Target: DUF4440 domain-containing protein from leotiomyceta.

Target sequence: MTSIIQNSSPVDVVKAFIACVRTKDVEHMRKMMHPKATACLIRENEPHFKPLAEAIDPLAKAEQELVEVSWDEVEHIDGEYATVWATWSMHWDGELHQLGSSSYSCWKSPLSGWIILTMSDVARPPNDTVRV

Starting minibinder: MEDLTPDEMLELLEEKAKKHYSPKKARKVIKQFEREIKESRKKGGKEGRKELVNLLEFMLYFLR

Folding the sequences together gives this model.
Amino acid sequence: MTSIIQNSSPVDVVKAFIACVRTKDVEHMRKMMHPKATACLIRENEPHFKPLAEAIDPLAKAEQELVEVSWDEVEHIDGEYATVWATWSMHWDGELHQLGSSSYSCWKSPLSGWIILTMSDVARPPNDTVRV
Amino acid sequence: MEDLTPDEMLELLEEKAKKHYSPKKARKVIKQFEREIKESRKKGGKEGRKELVNLLEFMLYFLR
């Protein structure tokens, strides 16, 4: 009754989290992260910090069809702490829109299993948007 | 962002969307933001304003 991603690895949790971008299931995403989780989004060589909840909440109202996919995941685990590195892409209305890399830190909660504590990423347009 | 009026937020979004998005995508995000400004004015208060700031930052950073 209580588990959302029971016995899932850190990388499984991260992949499930980004899969919710397509369905815009912010309620489910919030269950996969700590309430105090933070985000840092690097865009055009500047970091932008905010609570992770605030970064994802607008997805519920987003009108774009957004699909995020990751690959080449690297997971490191030390007891109740883990990191997950991934390469990722975002398609907007079926067109490739962003490419980037992300780093997640995760904590193994006694009650919930692995949950996200921090996320940071860098994003850029695909092949510099045809011209720059 | 919290210093900007909703109209100033819209001007910023228009400037950045034209720079970073195709014309079709830019029109979509701008139209959505215009609707949300109107809804925020009907609600009033700090919560409506915070939602606008979050949406603006989503359009400017999450999607950039």

All structures and outcomes here are model predictions, and none has been checked by experiment.

## Design 1

The starting binder is the reference until a design improves on it. F62→L replaces a helix 3 ring that rests on target M90. The mutation is predicted to be strongly affinity-reducing. Leucine keeps the backbone hydrogen bond to target Q98 but meets L41 instead of M90, suggesting that it is too small to fill the ring's space.

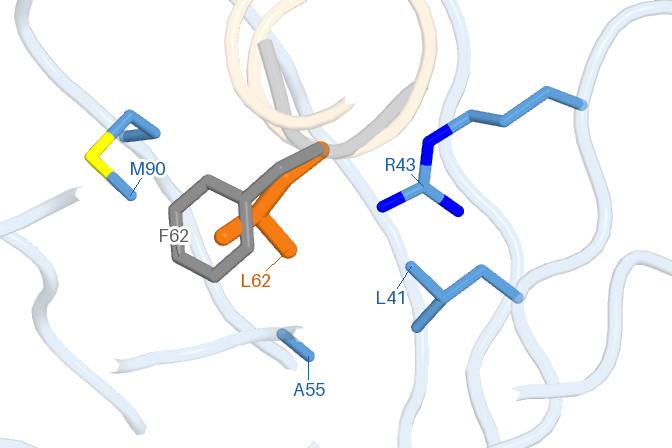
F62→L near target L41, R43, A55 and M90, with the old side chain gray, the new one orange and target residues blue. Only one of the repeated predictions is pictured each time, with dashes for its possible hydrogen bonds; the discussion ignores those that don't recur across predictions.

## Design 2

Y21→L + K25→E changes a loop tyrosine lying against target W92 and H97, and a helix 2 lysine that touches W92 and pairs with E95. The design falls far below the reference in predicted binding. Leucine keeps both contacts, while glutamate loses the salt bridge and sits beside target D93. Charge repulsion is a plausible cause, though neither mutation is isolated.

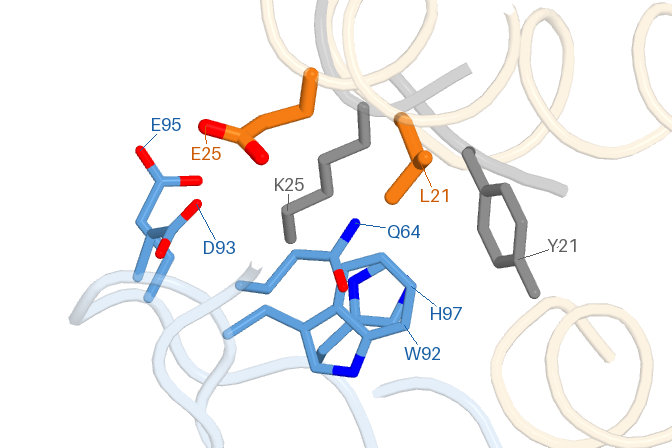
Y21→L + K25→E with target W92, D93, E95 and H97.

## Design 3

Y61→H + R64→T alters a tyrosine that contacts target H48 and R43, and the terminal arginine, which touches R43, pairs with E44 and hydrogen-bonds to the Q98 backbone. Modelled binding is about equivalent, so the reference stays. Histidine retains the tyrosine's contacts and adds a hydrogen bond to H48; threonine only grazes the target. Binder K16 and K19 now pair with E44, possibly compensating.

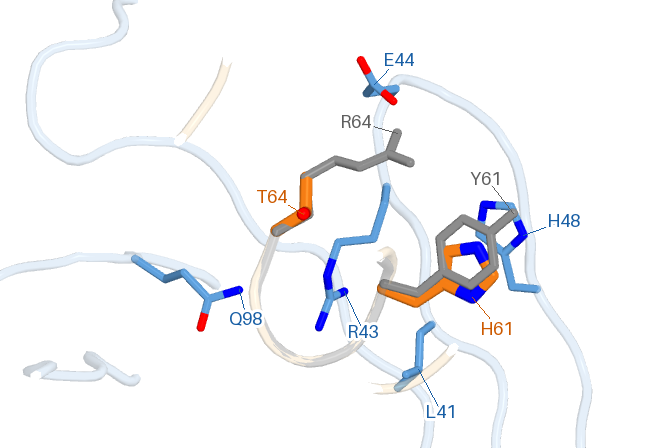
Y61→H + R64→T with target R43, E44, H48 and Q98.

## Design 4

Q32→F + F62→N replaces a helix 2 glutamine that touches target E63 and hydrogen-bonds to the K61 backbone, along with the ring on M90. Predicted affinity declines sharply, and the binder cannot be placed with confidence. Losing either the hydrogen bond or the nonpolar bulk could be responsible.

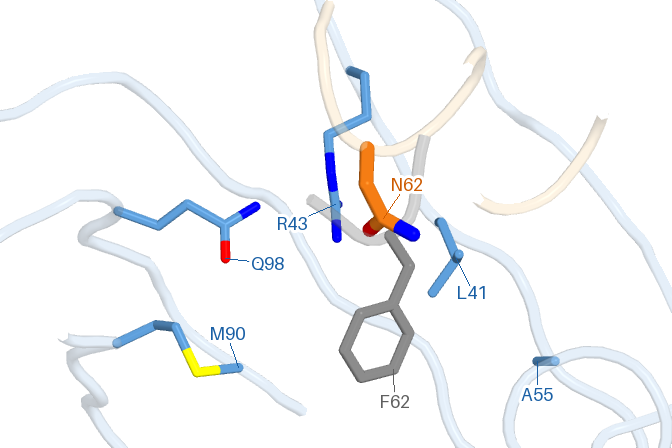
F62→N, with the variant overlaid on the earlier pose, near target L41, R43, M90 and Q98.

## Design 5

N54→T changes a helix 3 residue in only light contact with target K50, E54 and P58. The modelled complex appears far less stable than the reference and has no reliable pose. Such faint contacts do not explain the drop, although threonine's branched side chain may suit the helix poorly.

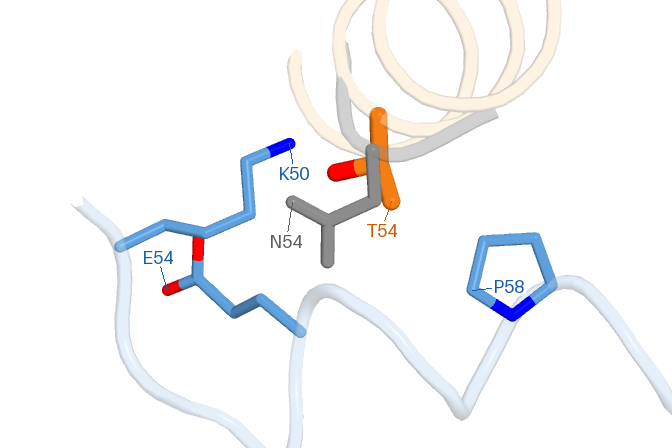
N54→T with target K50, E54 and P58.

## Design 6

K25→S shortens the lysine that lies on target W92 and pairs with E95. The binder shows a large predicted loss of affinity. Serine still touches W92, but the salt bridge disappears, as does binder F62's bond to the target Q98 backbone. This points to a need for a long, positive side chain.

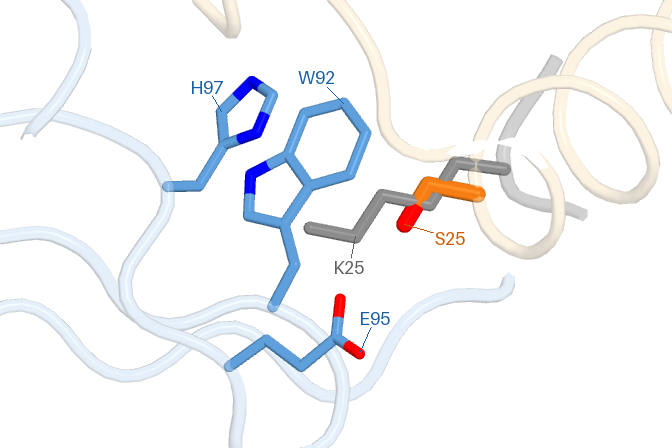
K25→S with target W92, E95 and H97.

## Design 7

R64→K swaps the terminal arginine, in contact with target R43, E44 and Q98, for another positive residue. The mutation is computed to be affinity-reducing. Lysine keeps all of these interactions, including the E44 salt bridge, so the contacts leave the loss unexplained.

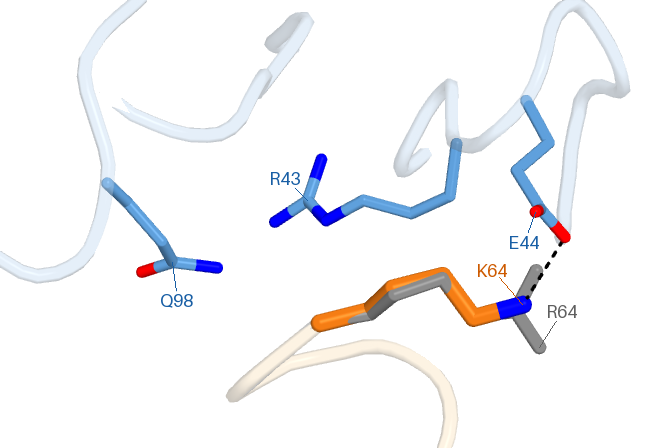
R64→K with target R43, E44 and Q98.

## Design 8

S22→T changes a loop residue with no lasting target contact. The design roughly matches the reference in predicted binding and is not carried forward. Threonine also stays clear of the target, probably why the extra methyl group matters little.

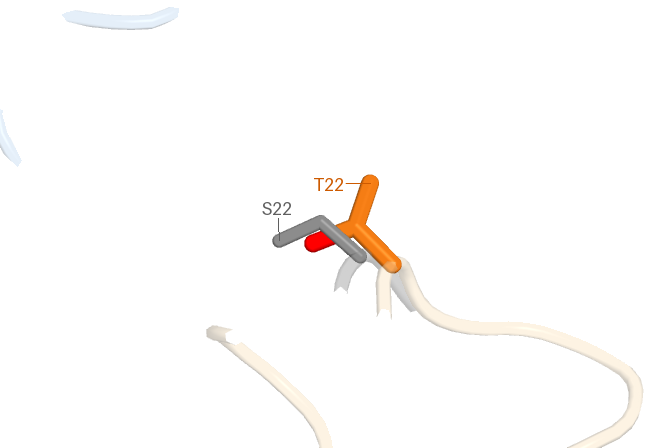
S22→T, with no target residue close enough to draw.

## Design 9

K25→M + R35→Q replaces the helix 2 partners of target E95 and E63. Together they produce much looser predicted binding. Methionine preserves the W92 contact, glutamine has no steady partner, and both salt bridges vanish. The result fits a need for positive charge along this helix without showing which mutation costs more.

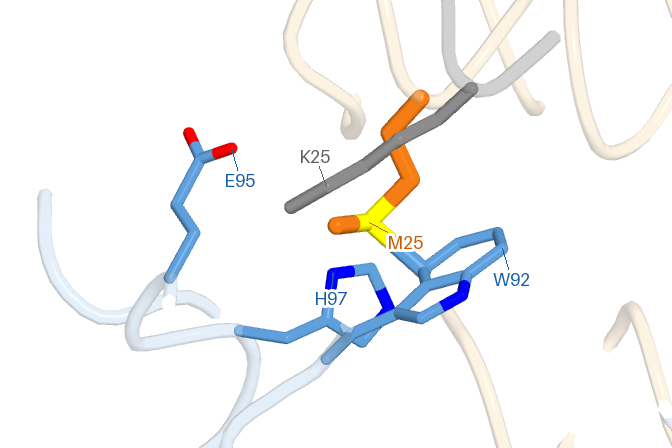
K25→M with target W92, E95 and H97.

## Design 10

K31→E + R64→Q changes a helix 2 lysine without steady target contact and the arginine paired with target E44. Predicted affinity improves, and this design becomes the reference.

Binder E31 stays off the interface. Binder Q64 still lies against target R43 and E44, while binder K16 and K19 take over the pairing with E44 and K25 gains a hydrogen bond to the W92 backbone. A neutral terminal side chain may sit more easily beside positive R43, but similar new contacts appear in design 3 without a gain, and neither mutation can be credited alone.

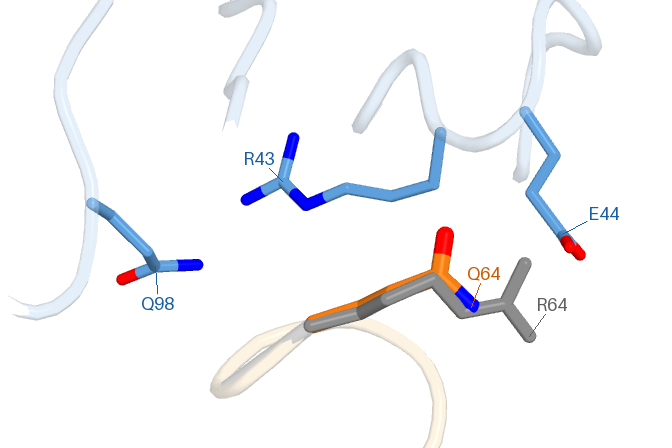
R64→Q with target R43, E44 and Q98.

## Design 11

L63→E puts an acid in place of a leucine that nestles against target L66 and W92 and makes a backbone hydrogen bond to H97. The predicted complex appears much less stable than the reference. Glutamate merely brushes Q98, and binder K19 and H20 lose contact with target E44. A charge is probably hard to accommodate on this nonpolar patch.

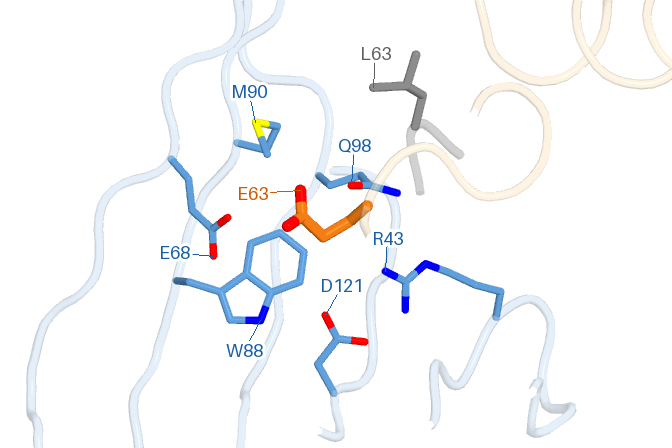
L63→E, with the old binder overlaid on the new pose, near target R43, W88, M90 and Q98.

## Design 12

E36→D shortens a helix 2 acid paired with target K61. The binder shows essentially no change in predicted affinity, and the reference stays. Aspartate no longer holds K61, while binder L55 gains contact with target P58. This salt bridge seems dispensable, perhaps because binder E51 also pairs with K61.

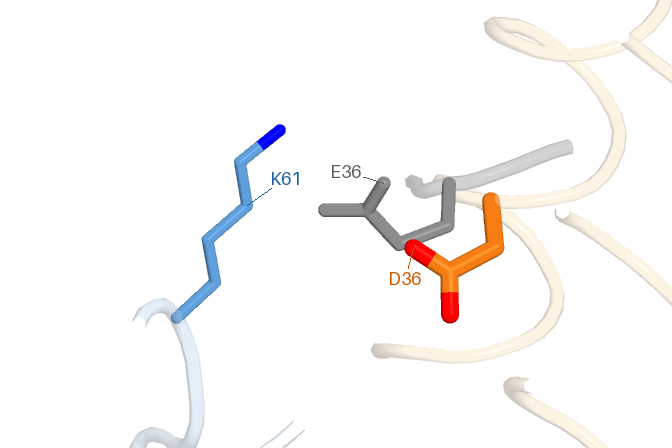
E36→D with target K61.

## Design 13

Q32→H + R35→L replaces the glutamine bonded to the target K61 backbone and the arginine paired with target E63. The combination is predicted to be strongly affinity-reducing, with no dependable pose. Leucine cannot form a salt bridge and histidine may not reproduce the glutamine's geometry, but their effects cannot be separated.

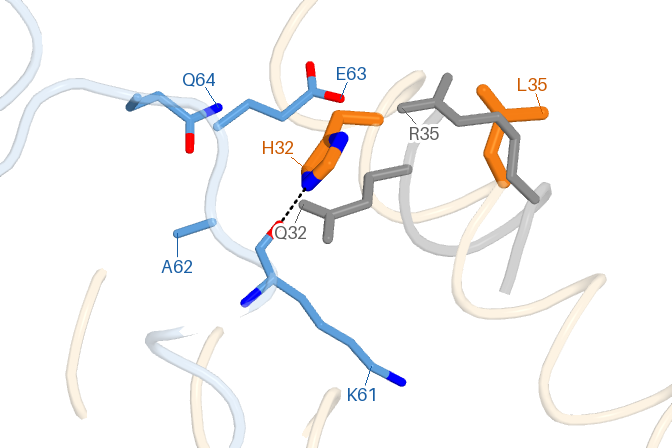
Q32→H + R35→L with target K61, A62, E63 and Q64.

## Design 14

K25→L + L63→I changes the lysine engaging target W92 and E95, and the leucine contacting L66, W92 and H97. The design greatly underperforms the reference in modelled binding. Binder L25 touches W92 and H97 but loses the lysine's polar bonds, while I63 keeps W92 and H97 but loses L66. The missing E95 salt bridge, common to every K25 variant, is a likely contributor.

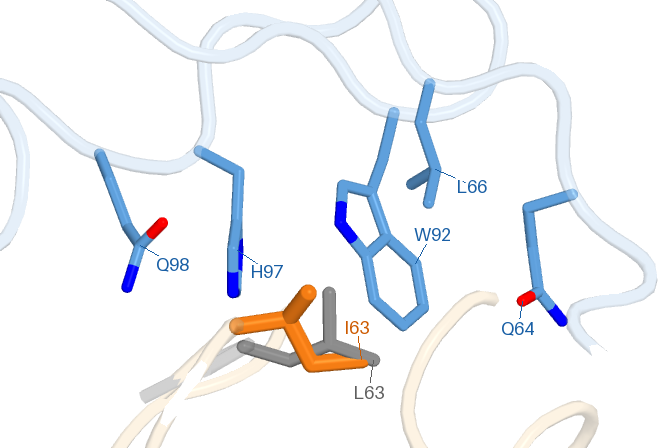
L63→I with target L66, W92, H97 and Q98.

## Design 15

Y21→L, now on its own, replaces the loop ring against target W92 and H97. It produces tighter predicted binding and becomes the reference, alongside K31→E + R64→Q.

Leucine keeps W92 and gives up H97. Binder K19 and H20 release target E44, while binder Y61 gains contacts with target L41 and K50 and a backbone hydrogen bond to Q98. The smaller residue may let the end of helix 3 seat better. In hindsight, K25→E is the likelier cause of the loss in design 2.

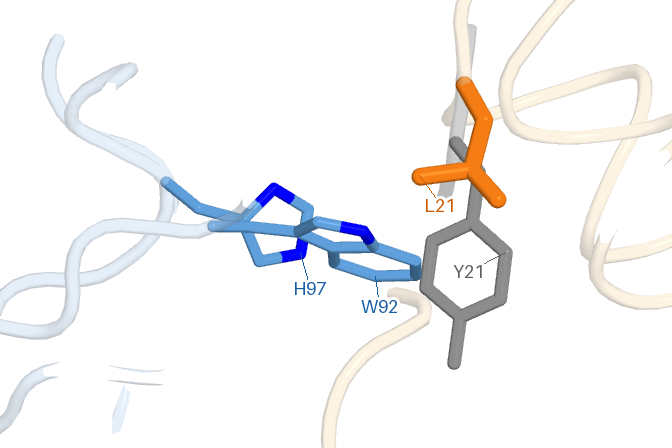
Y21→L with target W92 and H97.

## Design 16

N54→L replaces an asparagine that, in this reference, hydrogen-bonds to target K50 and the E54 backbone and rests against E54 and P58. Computed affinity falls steeply. Leucine retains only the E54 contact. Though similar in size, it cannot make those hydrogen bonds, which probably accounts for the loss.

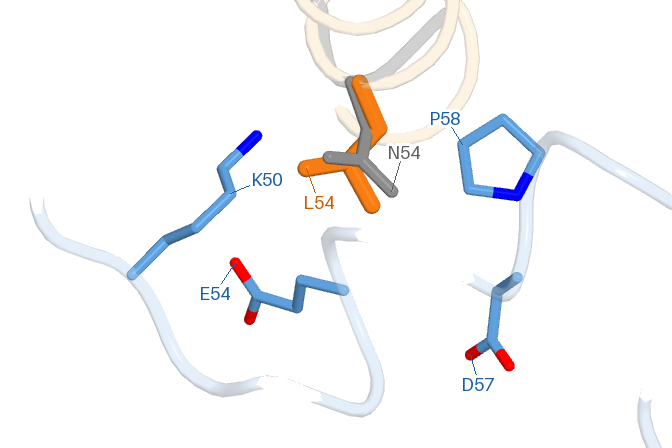
N54→L with target K50, E54, D57 and P58.

## Design 17

E36→R + N54→Q reverses the charge facing target K61 and lengthens the asparagine bonded to K50 and E54. The complex is predicted to be far less stable than the reference. Arginine bonds to the K61 backbone as binder Q32 loses that bond, and the new glutamine only skims P58. The result is consistent with position 54 needing asparagine's exact reach, although a positive charge beside K61 may also hurt.

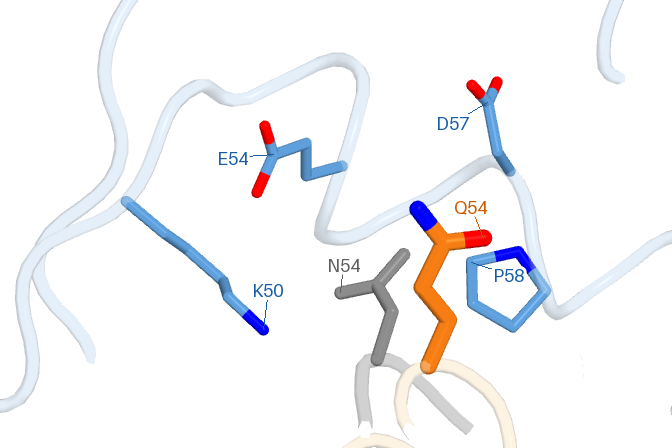
N54→Q with target K50, E54, D57 and P58.

## Design 18

E36→M + L63→Q replaces the acid paired with target K61 and a leucine that now only grazes target E44. The binder shows a large loss of modelled affinity. Methionine hardly reaches K61, glutamine settles on W92, and binder Y61 and Q64 lose their target K50 contact and E44 backbone bond, respectively. The binder's tail may be displaced, but neither mutation is isolated.

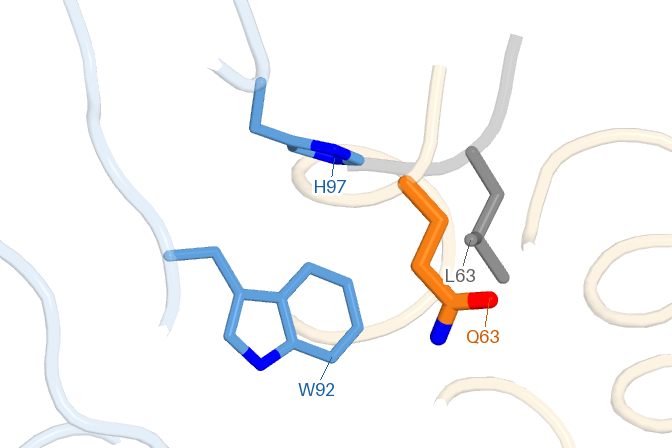
L63→Q with target W92 and H97.

## What the predictions favor

The best design overall is design 15, which carries Y21→L + K31→E + R64→Q. It has a confidently modelled interface and is predicted to bind better than the start.

Final sequence: MEDLTPDEMLELLEEKAKKHLSPKKARKVIEQFEREIKESRKKGGKEGRKELVNLLEFMLYFLQ

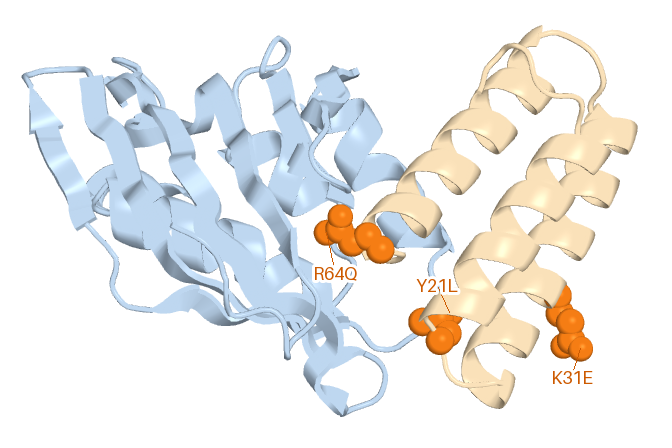
The final complex, with the target pale blue, the binder pale orange and side chains that differ from the start as orange spheres.

The predictions favor a nonpolar core centered on binder helix 3. F58 covers target P58, L59 and A62; Y61 meets L41, H48 and K50; and F62 lies against L66, M90, W92 and H97, where the binder's L21 and V29 also help cover W92. Keep the large ring at 62, and prefer leucine to tyrosine at 21. Keep leucine at 63 despite its slight final contact, since every design replacing it fares much worse.

Around this core, the clearest polar preferences are lysine at 25, reaching across target W92 to E95, and asparagine at 54, bonding to target K50 and E54. Binder Q32 and R35, facing target K61 and E63, also look worth keeping, though they are only changed in combinations. At 64, glutamine accompanies a predicted gain and lysine a loss. Conservative changes at 22 and 36 are tolerated. Avoid removing the positive charge at 25, introducing an acid at 63, or assuming that a similar side chain will serve at 54 or 62.